The target is an Lrp/AsnC family transcriptional regulator from a Candidatus Woesearchaeota archaeon.

Target sequence: MKFATKKDVLLMSFFRNNARENLTRISRITRIPVSTIFDKLRDYEKELVKKHTTLLDFRKLGFDIKVNVLYRISRDSREEFKNFVMMHENVNSIFKINNGFDFLVEAIFRDLNDYHKFNEQLEKFNIQVKQEMFILEDLKREGFLSDMNKTESLFVEE

Starting binder sequence: GYLEKLREVAEYYIENGITDREEVTDVFQMLFDEAVAKGASLEEQRAFLALAAELREEVVNSQ

Here is the predicted structure of the unmutated complex.
């Protein structure tokens, strides 16, 4: 598998933890030459990295509500619902899922009144089942493959 | 070669906002040490150091 070596797993863990990590720090810890680290990073950016983005503390911007909602949508509304939600400014993530539901949607609002308005916009769709889960606190985000001490067991060197 | 790699790393630092003078100096020194270990001539070494001095100011002042 491409990018499955111990060296790749190790280097990915540093950049998964901090995309702006100092190359010198990685080199000192790993004993990998900086030029090699840089070449690997460029390869990852070409073929593995989907995009760079920033995790924000939305509460500091006045967005106090984060909700994850499971939806089951009737077949005749499903595509239209998906497209509406995909384009909606309050939606942070949408996932296609299984086990009795079609979508998991994460959305962010200033307050419950704004969330209520979002729900009113969805009334035009044939929503069969809806389960709301308000997120009280993000305990861990983007932790997968971000700790050099824990990643080796996930990959088999060939 | 060695000079092209130095330019590429400098551009990466600018693109990612890694502009701390100590870090930039350290990464350029590590690249220089690699070039020396691989047999860079004295002329290549002088060219590298001259370019590194120029690029360091460019990176540090890019913010």
């Amino acid at each position: 598998m491409k990018f499955a070596t111990k060296k790749d797993v190790l280097l990915m863990s540093f950049f998964r933890n901090n995309a702006r990590e100092n190359l010198t720090r990685i080199s000192r810890i790993t004993r990998i030459p900086v030029s090699t680290i840089f070449d690997k990073l460029r390869d990852y950016e070409k073929e593995l990295v989907k995009k760079h983005t920033t995790l924000l503390d939305f509460r500091k911007l006045g967005f106090d509500i984060k909700v994850n909602v499971l939806y089951r949508i009737s077949r005749d509304s499903r595509e239209e619902f998906k497209n509406f939600v995909m384009m909606h400014e309050n939606v942070n993530s949408i996932f296609k899922i299984n086990n009795g539901f079609d979508f998991l949607v994460e959305a962010i609002f200033r307050d419950l009144n704004d969330y209520h308005k979002f729900n009113e916009q969805l009334e035009k769709f044939n929503i069969q089942v809806k389960q709301e889960m308000f997120i009280l606190e993000d305990l861990k985000r983007e932790g997968f493959l971000s700790d050099m001490n824990k990643t080796e067991s996930l990959f088999v060197e060939e | 070669g060695y000079l092209e790699k130095l330019r590429e790393v400098a551009e990466y630092y600018i693109e990612n906002g890694i502009t701390d003078r100590e870090e930039v100096t350290d990464v350029f020194q590590m690249l220089f040490d690699e070039a020396v270990a691989k047999g860079a001539s004295l002329e290549e070494q002088r060219a590298f150091l001259a370019l590194a001095a120029e690029l360091r100011e460019e990176v540090v002042n890019s913010q």

All structures and binding changes described here are computational predictions, not experimental observations.

The first step was E23->F, in the binder's second helix. The glutamate lay against the target's N22 and T24 and hydrogen-bonded to T24. The replacement was strongly disfavored by the calculation, which no longer placed the binder with confidence. A bulky, uncharged ring was probably a poor fit for this polar patch.

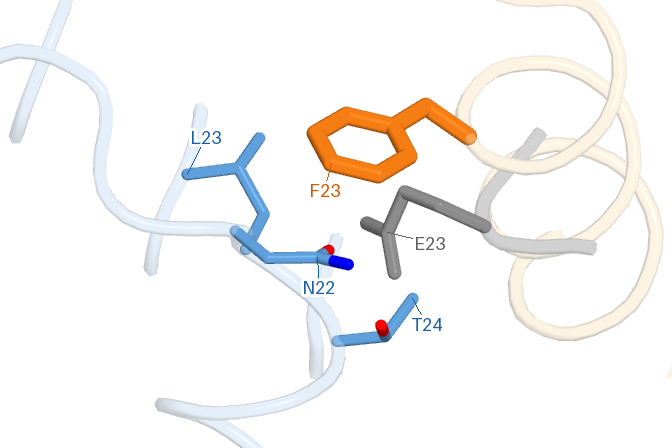
E23->F near the target's N22, L23 and T24, with the old side chain in gray, the new one in orange and target residues in blue. Dashes in these pictures mark polar contacts in a single prediction; only those that persist from model to model count as bonds in the text.

Y12->F removed the hydroxyl from a first-helix tyrosine that rested on the target's F38, L41 and R42. The predicted effect was neutral, and the tyrosine stayed. Phenylalanine kept the contact with F38 and met the target's L23 in place of L41 and R42, suggesting that the ring mattered more than the hydroxyl.

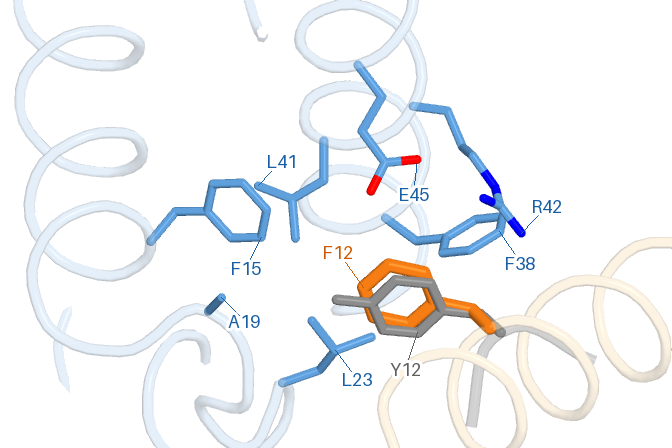
Y12->F among the target's L23, F38, L41 and R42.

Next came E34->S, in the second helix. This glutamate hydrogen-bonded to the backbone of the target's V34 and S35, and to the S35 side chain. The replacement was predicted to weaken binding. Serine only grazed S35, and the binder's Y12 lost touch with the target's R42. The target's V34 and S35 begin a helix, where exposed backbone NH groups welcome a carboxylate, and serine was probably too short to stand in.

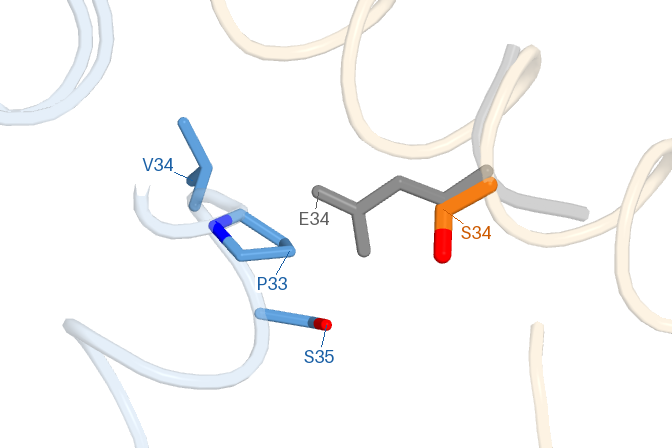
E34->S beside the target's P33, V34 and S35.

E34->I put a branched hydrocarbon in place of the same hydrogen-bonding glutamate. This was predicted to destabilize the complex severely, and no reliable binding arrangement emerged. Isoleucine cannot accept hydrogen bonds, so it would likely leave the start of the target's helix without a partner.

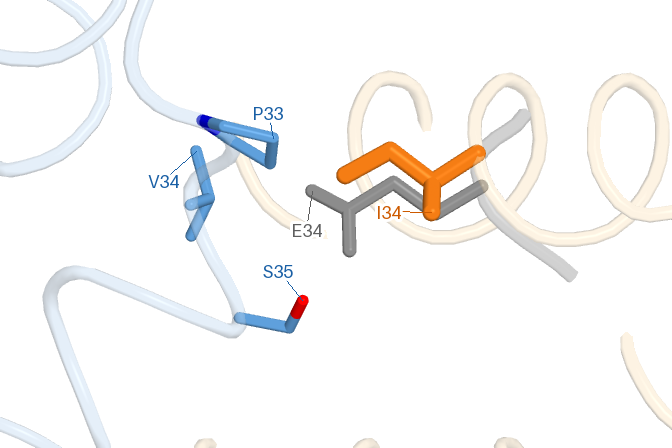
E34->I with the target's P33, V34 and S35.

L31->K changed a second-helix leucine that sat against the target's V34 and S35. It was expected to reduce affinity sharply, and the binder's position became uncertain. The likely cost was putting a charge where a nonpolar side chain had covered the target's valine.

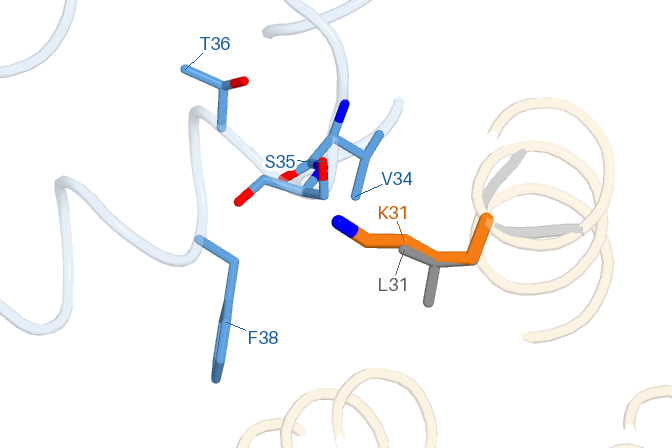
L31->K, overlaid on the earlier design's pose, near the target's V34, S35 and F38.

D26->E lengthened a second-helix aspartate that formed a salt bridge with the target's R28. Predicted binding was essentially unchanged, so the aspartate was retained. Glutamate preserved the bridge and also touched the target's T24. Either acid could apparently reach the flexible arginine.

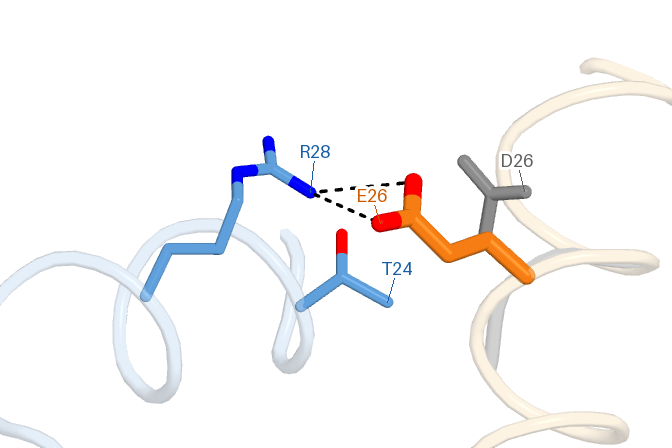
D26->E with the target's T24 and R28.

E23->R + D26->N replaced two acids together, the first in contact with the target's N22 and T24, the second paired with its R28. The predicted effect was strongly negative. Arginine touched N22 and hydrogen-bonded to the backbone of the target's R20, while asparagine only brushed T24 and the salt bridge disappeared. The binder's Y12 and Y13 also lost contact with the target's R42 and L23, respectively. Giving up negative charge near the target's arginines was a plausible cause, although the two replacements could not be judged separately.

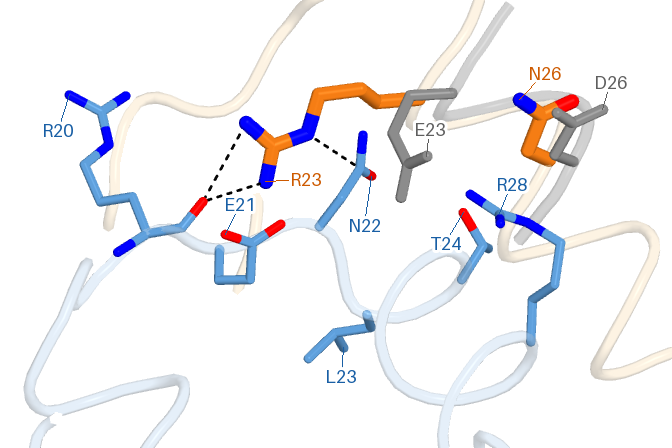
E23->R + D26->N near the target's R20, N22, T24 and R28.

In E23->M + M30->L, the glutamate beside the target's N22 and T24 changed along with a second-helix methionine that spanned the target's T24, R28 and V34. The pair was disfavored by the calculation. The new methionine hardly reached N22, and leucine kept T24 and V34 but missed R28. The binder's Y12 left R42 and gained a hydrogen bond to the target's E21 backbone, while Y13 gained one to N22. These gains may have been outweighed by the lost charge at position 23, the shorter reach at position 30, or both.

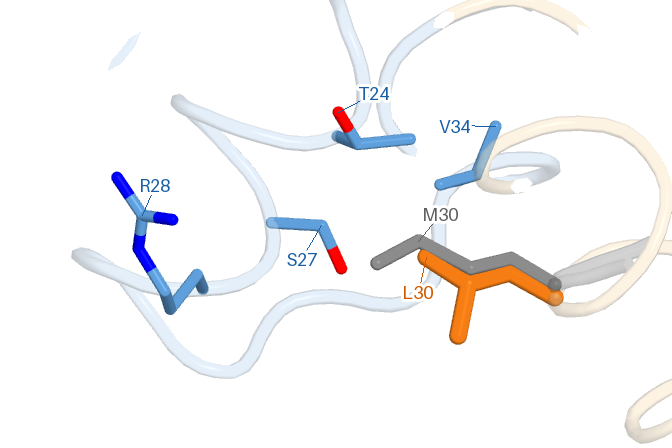
The M30->L replacement with the target's T24, S27, R28 and V34.

K5->R + Y12->V altered the first helix. The lysine touched the target's F38 and formed a salt bridge with its D39, and the tyrosine covered F38, L41 and R42. Together the replacements were predicted to weaken binding greatly, and the model could not settle on a trustworthy complex. Since arginine preserved the charge, loss of the large ring seemed the likelier cause, but this step did not isolate it.

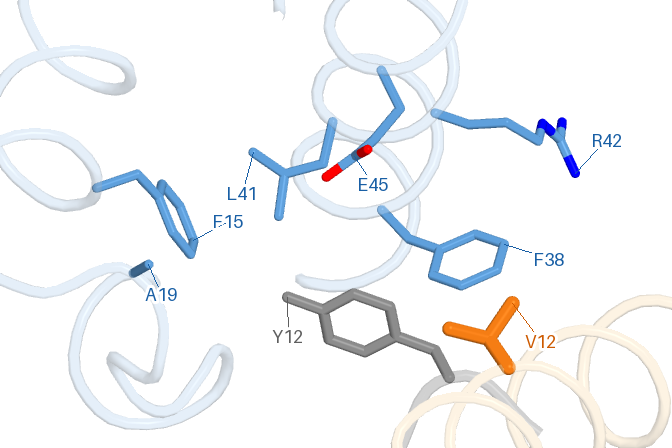
The Y12->V replacement near the target's F38, L41 and R42.

V27->A trimmed a second-helix valine that touched the target's T24 and V34. The calculation showed no real preference, and valine remained. Alanine made only marginal contact with T24, while the binder's E23 picked up a hydrogen bond to the backbone of the target's L23. That bond may have offset the lost packing, or the valine may have contributed little.

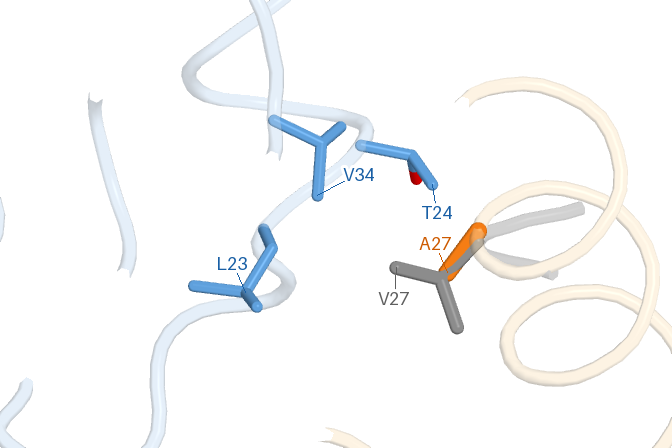
V27->A beside the target's L23, T24 and V34.

E8->A shortened a first-helix glutamate that lay against the target's F38. This was predicted to strengthen binding, and the variant became the working design. Alanine still touched F38, so the contacts alone did not explain the gain. It may have helped to remove a charge from beside the aromatic ring, and alanine also suits a helix well.

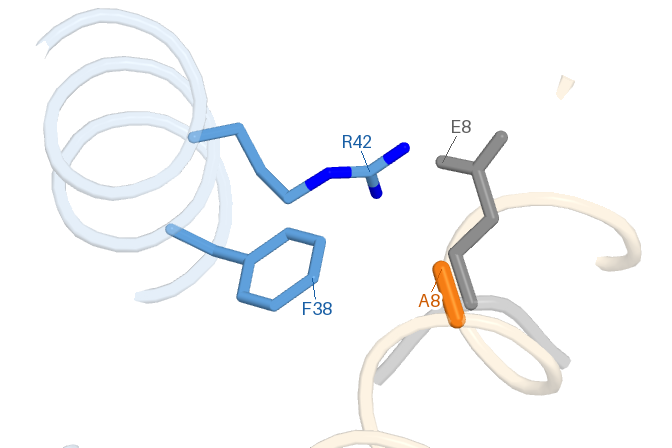
E8->A with the target's F38 and R42.

E43->Q neutralized a third-helix residue that had no consistent contact with the target. Affinity was expected to stay about the same, and the replacement was not carried forward. Glutamine made no lasting contact either, as suited a position away from the interface.

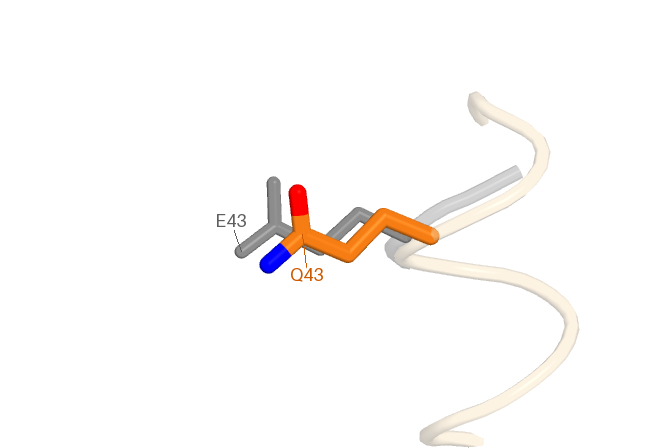
E43->Q, with no target residue close enough to be drawn.

K5->M + E23->D changed the lysine that met the target's F38 and D39, and the glutamate that met its N22 and T24. The combination was predicted to stabilize the complex, and it joined E8->A in the working design. Methionine gave up the salt bridge and settled against the target's S35 and F38, while aspartate only skimmed N22. Elsewhere, the binder's V9 reached the target's L23, Y12 hydrogen-bonded to the E21 backbone, and Y13 hydrogen-bonded to N22.

Those two hydrogen bonds had also appeared with the disfavored E23->M + M30->L, so they were unlikely to be the whole explanation. Methionine may have given F38 a better nonpolar neighbor while aspartate preserved a useful negative charge, but neither was tested alone.

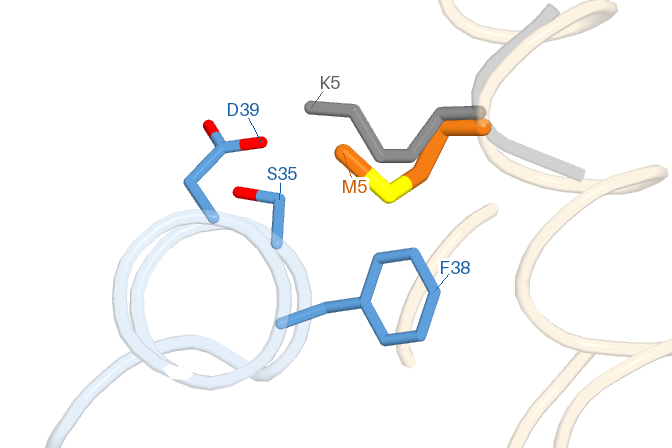
The K5->M replacement with the target's S35, F38 and D39.

Y12->W + E34->I followed. In the working design, the tyrosine contacted the target's L23, F38 and L41 and bonded to its E21 backbone. The glutamate touched the target's P33 and retained its hydrogen bonds to V34 and S35. The pair was heavily disfavored by the calculation and yielded no dependable pose. E34->I had done the same alone, so little could be concluded about tryptophan.

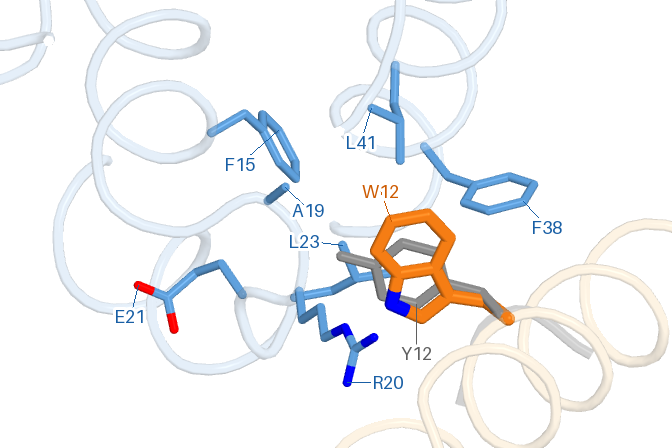
The Y12->W replacement, overlaid on the earlier design's pose, near the target's E21, L23, F38 and L41.

D26->E + L31->V replaced the aspartate, which now touched the target's T24 as well as R28, and the leucine against its V34 and S35. A large drop in affinity was expected. Glutamate kept both of the aspartate's contacts, but valine reached only V34, and the binder's V9 came away from the target's F38. Because D26->E had been neutral in the starting design, suspicion fell on valine, which is shorter than leucine and less comfortable in a helix.

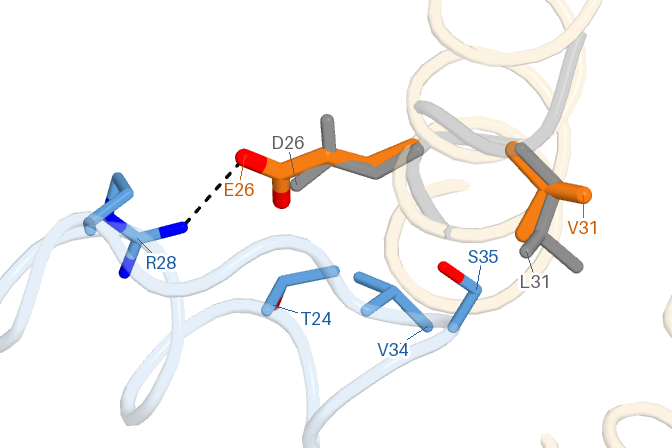
D26->E + L31->V with the target's T24, R28, V34 and S35.

M30->Q + E34->R changed the methionine lying across the target's T24, R28 and V34, and the glutamate bonded to the start of the helix at V34 and S35. This was predicted to destabilize the complex substantially. Glutamine hydrogen-bonded to the target's S27 and V34 backbone and still touched V34, but lost T24 and R28. Arginine kept contact with the target's P33 and a bond to S35, but lost the backbone bonds. A positive charge probably suited the start of a helix poorly, though reduced nonpolar packing at position 30 could also have contributed.

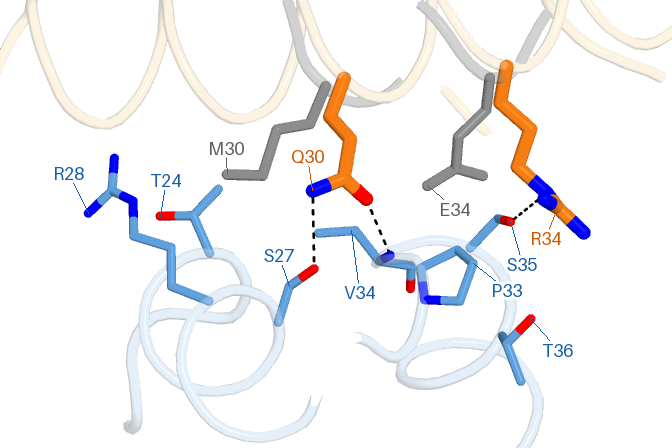
M30->Q + E34->R near the target's S27, P33, V34 and S35.

I18->W + L31->N involved a loop isoleucine resting on the target's N22 and the leucine that covered its V34 and S35. The predicted effect was very negative, with no convincing placement of the binder. A polar residue at position 31 may have been enough, as lysine had been earlier, and the effect of the bulky tryptophan remained unresolved.

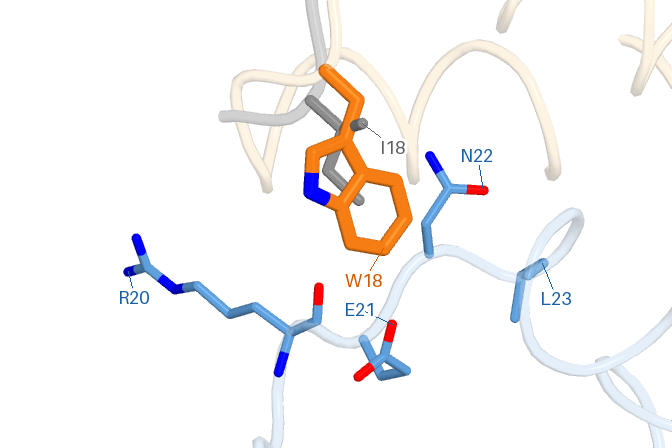
The I18->W replacement beside the target's R20, E21, N22 and L23.

A8->E + N16->Q restored glutamate where alanine touched the target's F38, and lengthened a first-helix asparagine that lay against its R20. The pair was predicted to weaken binding markedly. Glutamate touched F38 and even formed a salt bridge with the target's R42, while glutamine made only glancing contact with the target's A19 and R20. The result agreed with the earlier preference for alanine at position 8, although the looser contact at position 16 may have shared the blame.

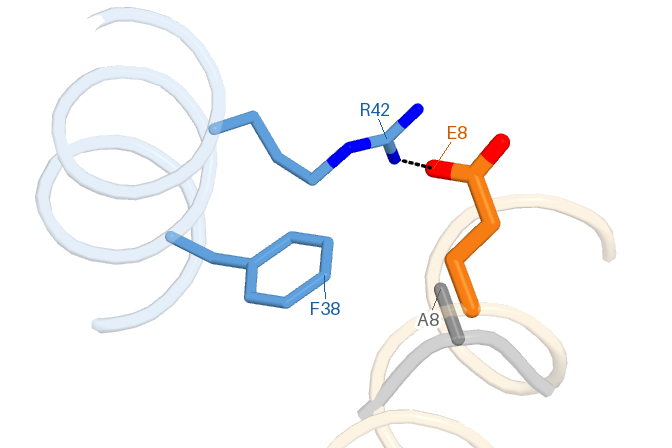
The A8->E replacement with the target's F38 and R42.

Y12->V, now on its own, replaced the tyrosine that contacted the target's L23, F38 and L41 and bonded to its E21 backbone. It was expected to reduce affinity drastically, and the binding arrangement again became uncertain. Given that phenylalanine had been tolerated in the starting design, valine most likely lacked the size and flat surface needed to fill this hydrophobic site.

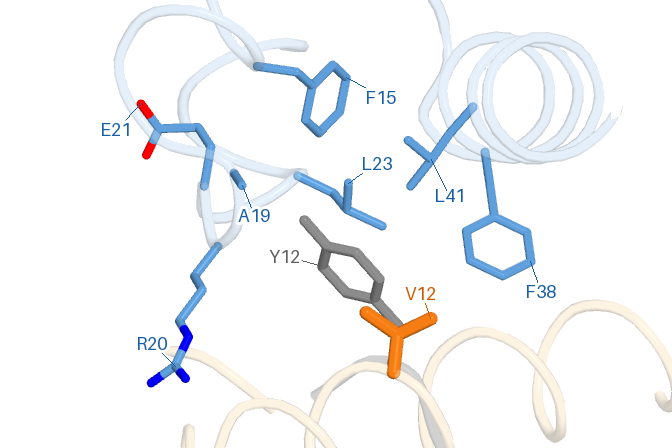
Y12->V, overlaid on the earlier design's pose, among the target's E21, L23, F38 and L41.

The best design overall carried K5->M + E8->A + E23->D. It was strongly favored over the starting binder by the calculation, and its interface was predicted with confidence.

Final binder sequence: GYLEMLRAVAEYYIENGITDREDVTDVFQMLFDEAVAKGASLEEQRAFLALAAELREEVVNSQ

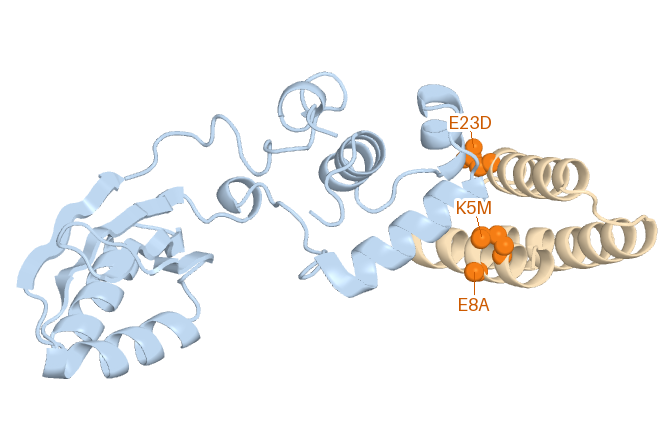
The final complex, with the target in pale blue, the binder in pale orange and the side chains that differ from the start as orange spheres.

For this target, the predictions favor nonpolar coverage of its L23, V34, F38 and L41, bordered by well-placed acids. On the binder's first helix, that means tyrosine or phenylalanine at position 12, alanine at 8, and V9 alongside. Methionine at 5 was favored in combination with aspartate at 23. Y13, N16 and the loop residue I18 met the target's R20 to L23 stretch in the final model, though none was varied alone.

On the binder's second helix, the predictions favor leucine at 31 against the target's V34 and S35, glutamate at 34 to accept hydrogen bonds from their backbone, and either acid at 26 to pair with the target's R28. They also lean toward an acid at 23 and methionine at 30, whose replacements were only tested in pairs, while position 27 tolerated alanine. The changes they argue against are shrinking the ring at 12, making 31 polar or shorter, and removing the negative charge at 23 or 34. An extra salt bridge or hydrogen bond was not, in itself, a sign of stronger predicted binding.